Client: A tryptophan sits in a loop at the site this nanobody is meant to bind, on bacterial secondary thiamine-phosphate synthase.

The target sequence is MKTFQTLLKITTPKRGTYSITDKIEQCVKESGIQSGLCHVFCQHTSASLIITENADPTVREDIEYWMQKTILDGDPAYRHNYEGDDDMSGHIRSMITQSSQTLPVSNNRLNLGTWQGIFLYEHRTGRFERRLVVTTQGA

The starting nanobody is QLQLVESGGGLVQAGGSLRLSCTASGSFSDAGWFRQGPGKEREFVAYIQSYNGNTYYADSVKGRFTISRDNAKNTLYLQMNSLKSEDTAVYYCAAEDDDNTTPGPVWGKGTRVTVSS

Computed backbone of the complex, before any changes:
Amino acid sequence: MKTFQTLLKITTPKRGTYSITDKIEQCVKESGIQSGLCHVFCQHTSASLIITENADPTVREDIEYWMQKTILDGDPAYRHNYEGDDDMSGHIRSMITQSSQTLPVSNNRLNLGTWQGIFLYEHRTGRFERRLVVTTQGA
Amino acid sequence: QLQLVESGGGLVQAGGSLRLSCTASGSFSDAGWFRQGPGKEREFVAYIQSYNGNTYYADSVKGRFTISRDNAKNTLYLQMNSLKSEDTAVYYCAAEDDDNTTPGPVWGKGTRVTVSS
């Protein structure tokens, strides 16, 4: 049983989805682990992780449209409003998505389905540095 | 910001061949080709999954089209052989920014392919 852990820092210039599949694959390759699990943890409350279709970009366009329609920036009913219009909406968006992902590792590689991409979802509108802890464990 | 520019479209006779190129302004990861025929919705053509290098094709183009990439040139290709009139469409590339300077998805503006009988 081997464990390999690394920290990814990703600069997010603005709100949106950022493909991280290749970065996580690199962590798996560096681990030398042939069979096991890769766990990704997003250390933030206004950014999150999603796995969704990577081959049709309109899927993520529609996801963002739904988020904006459903979870308004600066809703006047929000009591948490000291850190900008996108702060509380960022928290809600993160709450309804994932803080972590657990991924299969086979033959020293990620073993994802054909259309599955792994994305960091930046929910704030400004520029941030986001920290992801990637832990690969197995044989 | 990642930008994609398609080229290589044109008029070609049925049974002929054409090679499309998609040149990116920077490094890209997952990428693919899509097309939109007259009066139709945009449809999947071919896709290359970056982390494993696997390629995938729509049933309508399997055996005739080949997706490939040249990472040194930041370029994605679509080799189209045995072209048919139903392949007439505007062809688009789409890609993910490998440097995370642009949130995805990123689309090109398209290149027109017309297959005459």
């Amino acid at each position: 049983m081997k464990t390999f852990q690394t920290l990814l820092k990703i600069t997010t210039p603005k709100r949106g989805t950022y493909s991280i599949t290749d970065k996580i694959e690199q962590c798996v390759k560096e681990s030398g682990i042939q069979s096991g699990l890769c766990h990704v943890f997003c250390q933030h409350t206004s950014a999150s992780l999603i796995i969704t279709e990577n081959a049709d970009p309109t899927v993520r366009e529609d996801i963002e449209y739904w988020m904006q329609k459903t979870i308004l920036d600066g809703d006047p009913a929000y009591r948490h409003n000291y850190e900008g219009d996108d702060d509380m909406s960022g928290h809600i968006r993160s709450m309804i998505t994932q803080s972590s992902q657990t991924l299969p590792v086979s033959n020293n590689r990620l073993n994802l389905g054909t259309w599955q991409g792994i994305f960091l979802y930046e929910h704030r509108t400004g520029r941030f540095e986001r920290r992801l802890v990637v832990t690969t464990q197995g044989a | 910001q990642l930008q994609l520019v398609e080229s290589g479209g044109g008029l070609v006779q049925a049974g002929g061949s054409l090679r499309l190129s998609c040149t990116a302004s920077g490094s890209f990861s997952d990428a693919g080709w899509f097309r939109q025929g007259p009066g139709k919705e945009r449809e999947f053509v071919a896709y290359i999954q970056s982390y494993n290098g696997n390629t995938y094709y729509a049933d309508s183009v399997k055996g005739r089209f080949t997706i490939s990439r040249d990472n040194a040139k930041n370029t994605l290709y679509l080799q189209m052989n045995s072209l048919k009139s139903e392949d007439t469409a505007v062809y688009y590339c789409a890609a993910e920014d490998d440097d995370n300077t642009t949130p995805g998805p990123v689309w090109g503006k398209g290149t027109r392919v017309t297959v005459s009988s």

Consultant: The structures and binding effects we discuss are all computed, not measured. Numbering runs sequentially along each chain, without an antibody scheme. Each round modifies the baseline, the best design so far.

Client: The first round puts aspartate in place of the binder's Glu96, which rests against target Ser19 and forms a salt bridge with Arg60. Say whether that raises binding.

Consultant: It does, in the prediction, and Asp96 enters the baseline. Both contacts persist, so they don't explain the gain. Possibly the shorter side chain holds the same charge with less flexibility to lose.

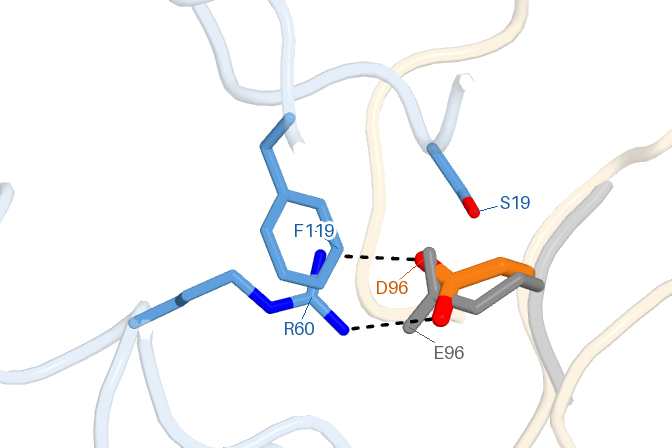
Aspartate (orange) in place of Glu96 (gray), with target Ser19, Arg60 and Phe119 in blue. These views use one predicted model apiece and draw its polar contacts as dashes; the description keeps to bonds found in a majority of the models.

Client: Binder Pro105 lies against Pro57 and Glu61 in a target helix. Classify leucine in place of Pro105 as affinity-enhancing, affinity-reducing or neutral.

Consultant: Strongly affinity-reducing, as modelled, so proline stays. No reliable binding arrangement emerges. Proline's compact ring may hold the binder's loop in a shape that suits this helix.

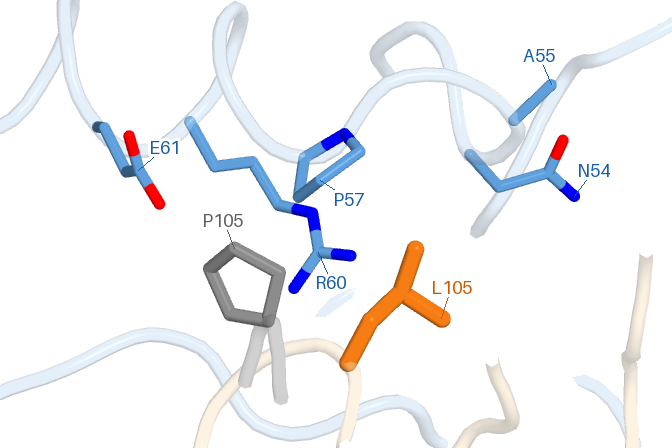
Leucine in place of Pro105, with target Pro57, Arg60 and Glu61.

Client: Binder Gly104 hydrogen-bonds through its backbone to Thr17 in a target strand. Does binding get worse or better with leucine in place of Gly104?

Consultant: Worse, the prediction says, and glycine stays. Leucine leans on target Arg60, the Thr17 bonds disappear, and binder Pro105 loses target Glu61. A bulky side chain probably keeps the backbone from approaching the strand.

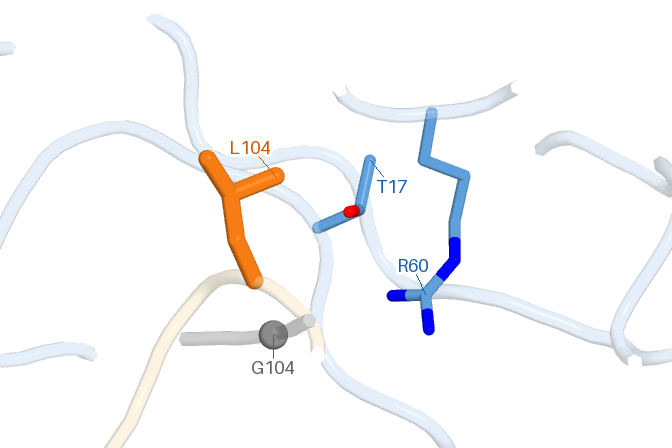
Leucine in place of Gly104, with target Thr17 and Arg60.

Client: Would the nanobody bind better or worse with histidine in place of its Tyr56, which touches target Thr114 and that loop tryptophan, Trp115?

Consultant: Neither; predicted binding is similar, and the baseline keeps tyrosine. Histidine touches the same pair, suggesting that either ring can cover this patch.

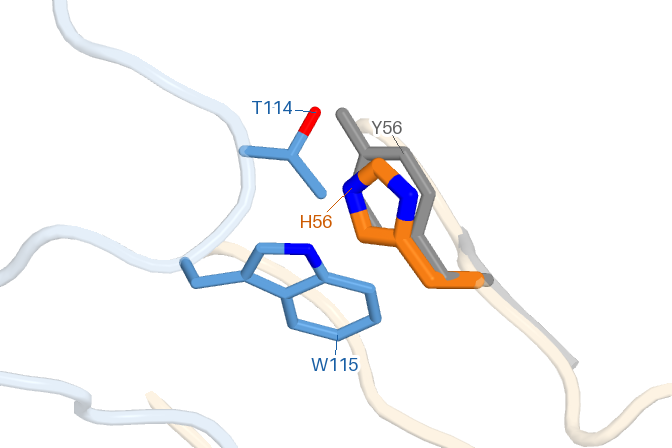
Histidine in place of Tyr56, with target Thr114 and Trp115.

Client: Binder Asn52 only grazes target Arg109. Say whether glutamine in place of Asn52 raises binding.

Consultant: It doesn't; it sharply lowers predicted binding, so asparagine stays. Glutamine lies against Arg109 and hydrogen-bonds to target Glu25. However, binder Gln49 loses its bonds to the target backbone at Gly113 and Gln116, and binder Tyr51 loses its backbone bond to target Asp22. The longer side chain seems to gain contacts by displacing its neighbours.

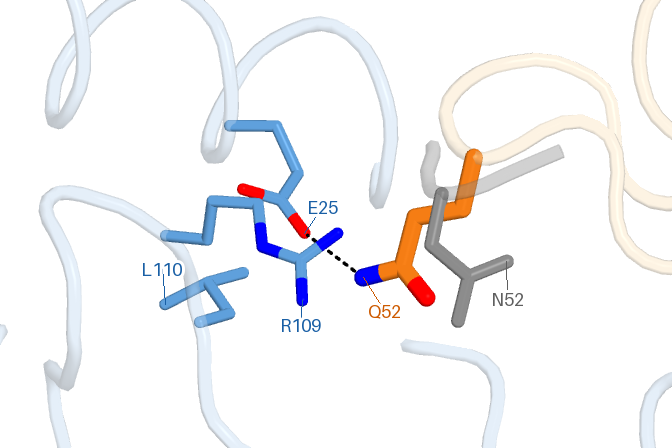
Glutamine in place of Asn52, with target Glu25, Arg109 and Leu110.

Client: Binder Gln49 bonds to the target backbone at Gly113, Thr114 and Gln116, and binder Gly104 to Thr17. How would you classify asparagine in place of Gln49 together with leucine in place of Gly104?

Consultant: As strongly affinity-reducing in the prediction; neither is kept. The complex is too uncertain for its contacts to be read. Leucine is already unfavorable alone, and asparagine may be too short to reach the target loop, but its share is unclear.

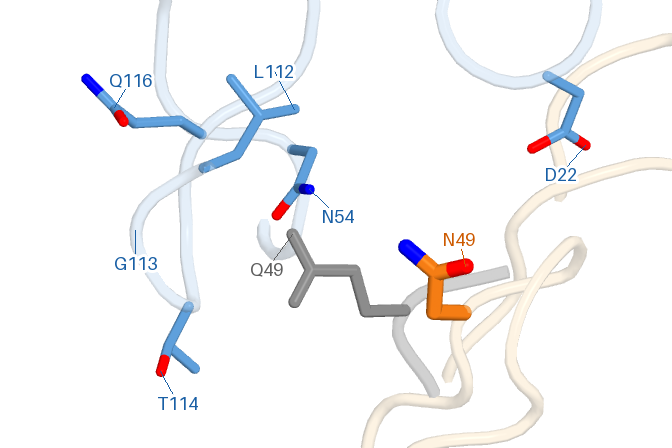
Asparagine in place of Gln49, with target Gly113, Thr114 and Gln116.

Client: Binder Tyr51 nestles among target Thr21, Glu25, Leu110 and Leu112, bonding to both leucines' backbones, while its own backbone bonds to Asp22 and Arg109. Is binding worse or better with histidine in place of Tyr51?

Consultant: Much worse, by the computation, so tyrosine stays. Histidine retains only Thr21, Asp22 and Glu25, and binder Gln49 loses its Gly113 and Gln116 bonds. Tyrosine's length and hydroxyl probably let it bridge the target's helix and loop, whereas histidine reaches only the helix.

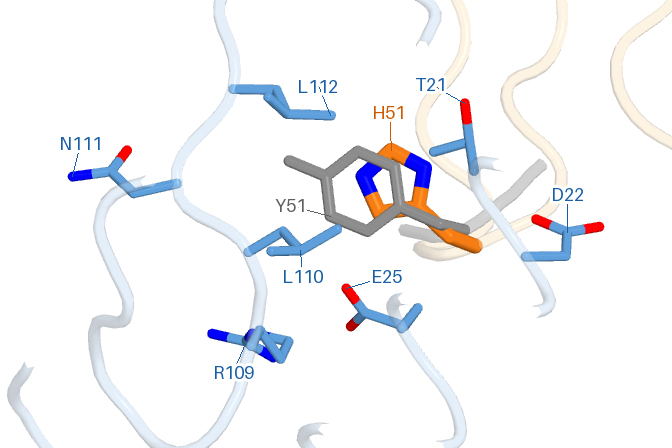
Histidine in place of Tyr51, with target Thr21, Glu25, Leu110 and Leu112.

Client: Binder Asp30 touches and hydrogen-bonds to target Asn54, and binder Pro105 meets Pro57 and Glu61. Would binding be better or worse with threonine in place of Asp30 and valine in place of Pro105?

Consultant: Far worse, according to the model, and the baseline stands. Threonine hardly reaches Asn54, and valine keeps only Pro57. Binder Phe44 also loses target Trp115, and Gln49 its Gly113 and Gln116 bonds. A need for proline would fit the earlier leucine result, but either replacement could be responsible.

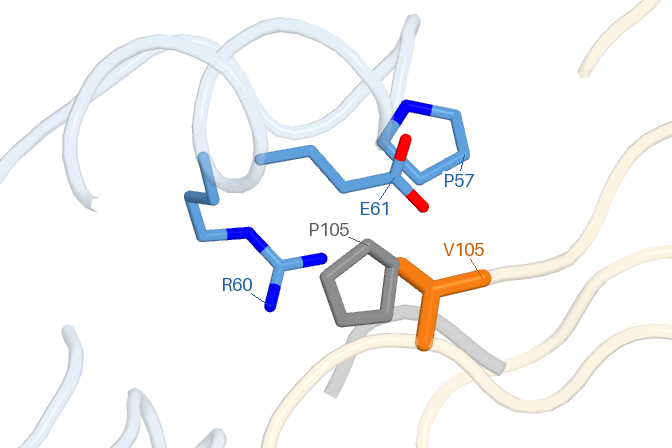
Valine in place of Pro105, with target Pro57, Arg60 and Glu61.

Client: Binder Asp96 touches target Ser19 and pairs with Arg60. Say whether serine in place of Asp96 raises binding.

Consultant: It doesn't; computed binding falls, so aspartate stays. Serine hydrogen-bonds to Arg60 but gives up the salt bridge and the Ser19 contact. A negative charge appears to suit that arginine better than a neutral hydroxyl.

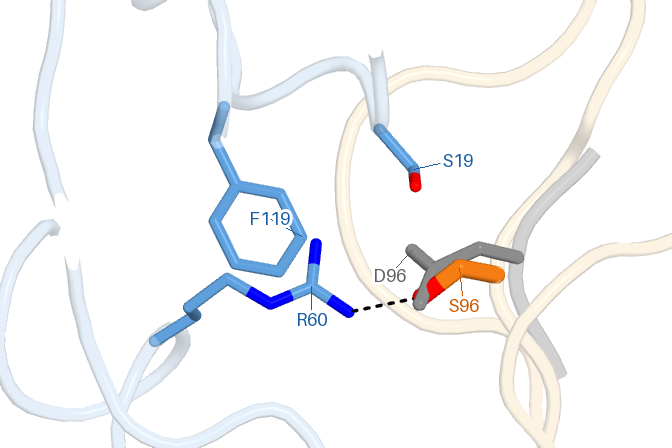
Serine in place of Asp96, with target Ser19, Arg60 and Phe119.

Client: Binder Tyr47 sits against target Asn54, Ala55 and Trp115 and hydrogen-bonds to Asn54. Classify phenylalanine in place of Tyr47.

Consultant: Affinity-enhancing, as predicted, so Phe47 joins the baseline. The ring keeps its neighbours without the hydroxyl's bond. Binder Gln49 now bonds to Asn54 and the Trp115 backbone instead of Gly113, Thr114 and Gln116. Removing the hydroxyl may free Asn54 for the glutamine.

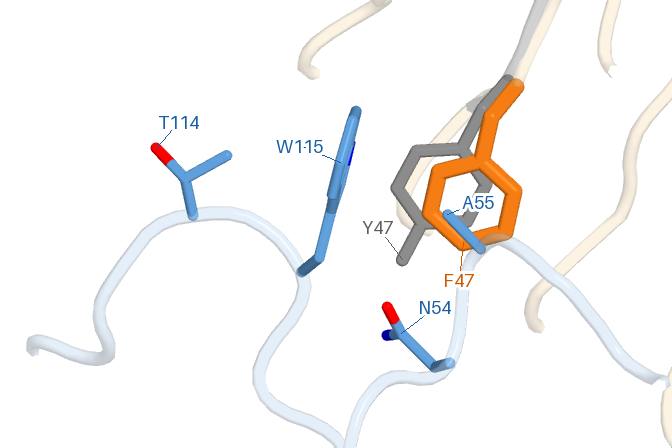
Phenylalanine in place of Tyr47, with target Asn54, Ala55 and Trp115.

Client: With binder Gln49 now bonded to Asn54 and Trp115, can you tell me whether arginine in place of Gln49 makes binding worse or better?

Consultant: Worse is the expectation, and glutamine stays. Arginine bonds to the target backbone at Gly113, Thr114 and Gln116. Binder Phe47 loses Trp115, binder Asp30 no longer rests against Asn54, and Tyr51 trades its Leu112 bond for one to Leu110. Accommodating the longer side chain probably loosens the surrounding fit.

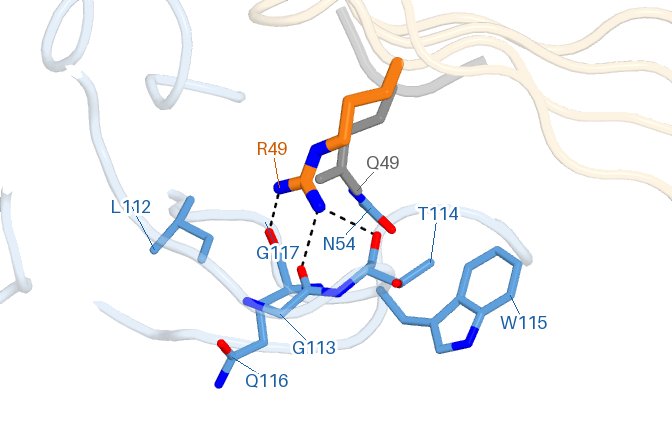
Arginine in place of Gln49, with target Asn54, Gly113, Thr114 and Gln116.

Client: Take that glutamine again, along with binder Asp96 at Ser19 and Arg60. Would binding be better or worse with phenylalanine in place of Gln49 and glutamate in place of Asp96?

Consultant: Far worse, as computed; both are dropped. Phenylalanine touches target Asn54, Thr114 and Trp115 without hydrogen bonds, while glutamate keeps aspartate's contacts. Binder Asp30 fits less closely against Asn54, and Pro105 loses Glu61. Glutamate is already the less favored acid, and losing glutamine's bonds plausibly adds to the cost.

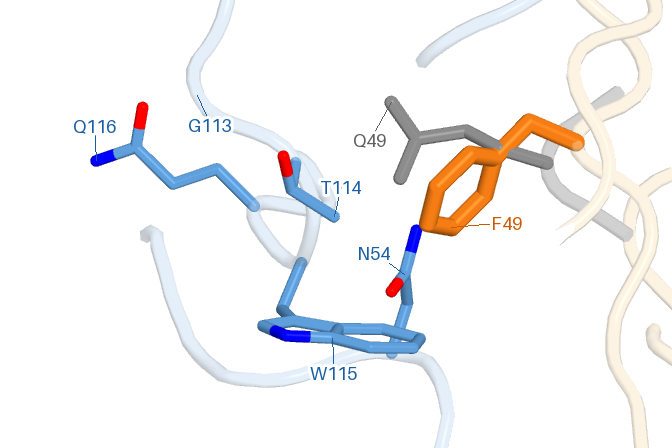
Phenylalanine in place of Gln49, with target Asn54, Thr114 and Trp115.

Client: Binder Pro103 contacts target Lys14, Gly16 and Tyr18. Say whether serine in place of Pro103 raises binding.

Consultant: It doesn't; predicted binding is flat, and the baseline is unchanged. Serine keeps Lys14 and Tyr18 and bonds to the backbone of target Arg15. Binder Gly104 loses a bond to Thr17 and Pro105 loses Glu61, so gains and losses may cancel.

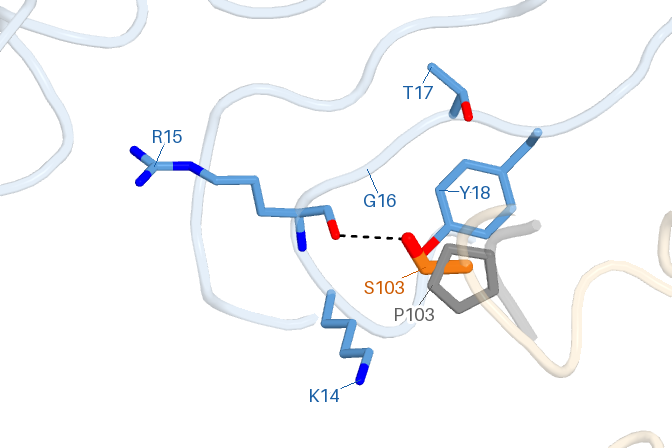
Serine in place of Pro103, with target Lys14, Arg15, Gly16 and Tyr18.

Client: Binder Thr101 just brushes target Pro13. Classify aspartate in place of Thr101.

Consultant: Neutral in the model, so threonine stays. Aspartate's contact with Pro13 is just as marginal, which probably explains why little changes.

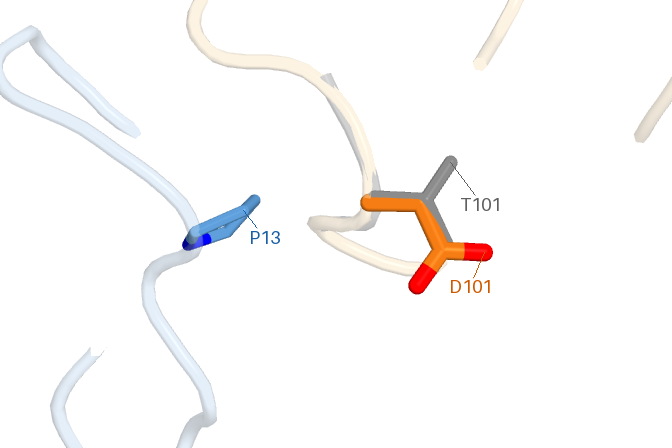
Aspartate in place of Thr101, with target Pro13.

Client: Binder Ser50 hydrogen-bonds to target Asp22, and Asp96 still meets Ser19 and Arg60. Does binding get worse or better with arginine in place of Ser50 and tyrosine in place of Asp96?

Consultant: Much worse, going by the prediction, and neither is kept. Arginine forms a salt bridge with Asp22. Tyrosine touches target Ser19 and Phe119 and hydrogen-bonds to Arg60 and the Asn54 backbone. Despite further new contacts nearby, the Arg60 salt bridge goes, binder Asp30 loses Asn54, and Phe47 loses Trp115. The added bulk may shift the interface, though neither replacement can be blamed alone.

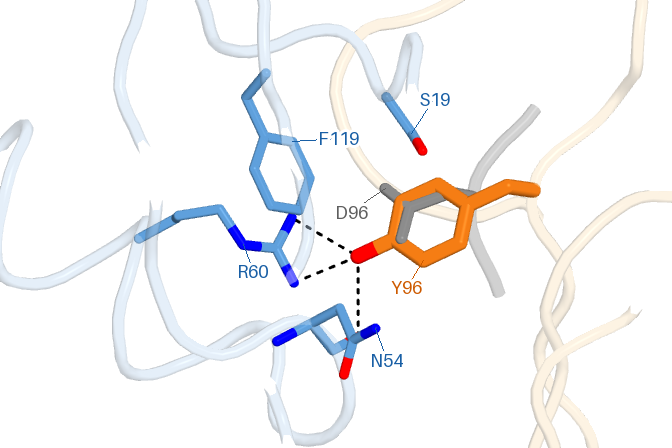
Tyrosine in place of Asp96, with target Ser19, Asn54, Arg60 and Phe119.

Client: Binder Asp98 bonds through its backbone to target Lys23 and lies near the likewise negative Asp22. Binder Pro103 touches Lys14, Gly16 and Tyr18. Would binding be better or worse with lysine in place of Asp98 and serine in place of Pro103?

Consultant: Better, the model indicates, and both enter the baseline. Lysine keeps the Lys23 bond, and neither position 98 nor binder Asp30 now puts a negative charge close to Asp22. Serine touches Lys14 and Tyr18 and bonds to the Arg15 and Gly16 backbones, with the same losses at Gly104 and Pro105 as before. Since serine alone is neutral, relief of repulsion by lysine is the likelier cause, though the two may cooperate.

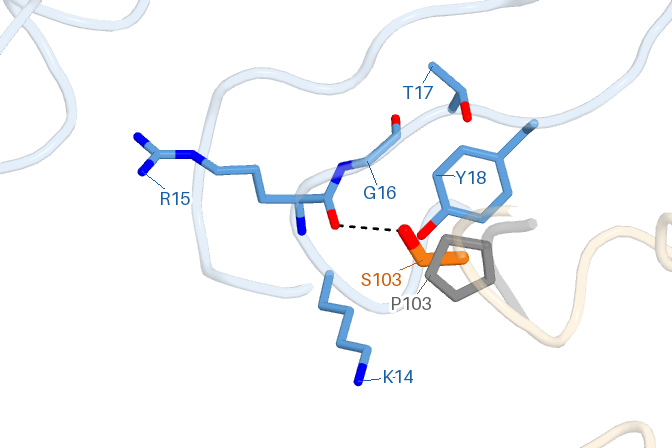
Serine in place of Pro103, with target Lys14, Arg15, Gly16 and Tyr18.

Client: Which design is best overall?

Consultant: The one with aspartate in place of Glu96, phenylalanine in place of Tyr47, lysine in place of Asp98 and serine in place of Pro103. It is predicted to bind far better than the start, with a confidently modelled interface.

Its sequence is QLQLVESGGGLVQAGGSLRLSCTASGSFSDAGWFRQGPGKEREFVAFIQSYNGNTYYADSVKGRFTISRDNAKNTLYLQMNSLKSEDTAVYYCAADDKDNTTSGPVWGKGTRVTVSS

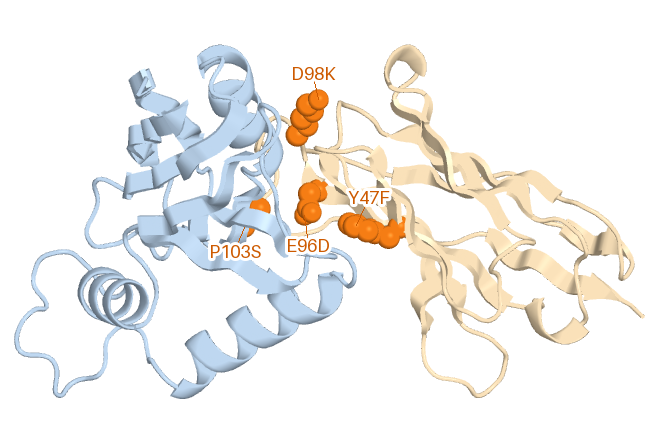
The final complex, with the target pale blue, the binder pale orange and the side chains that differ from the start as orange spheres.

Client: What does this target want from a binder?

Consultant: The predictions favor tyrosine at binder position 51, spanning the target's helix and loop, and phenylalanine at 47 against target Trp115, which binder Phe44 and Tyr56 also touch. They favor glutamine at 49 for hydrogen bonding, a short acid at 96 facing target Arg60, and glycine and proline at 104 and 105 to fit against Thr17 and Pro57. Near target Asp22, they prefer lysine to aspartate at 98, at least alongside serine at 103. Positions 56, 101 and 103 tolerate the single replacements tried.

They argue against shrinking the ring at 51, removing the charge at 96, giving up proline at 105, or adding bulk at 49, 52 or 104. A larger side chain here often gains contacts while its neighbours lose theirs, and predicted binding falls.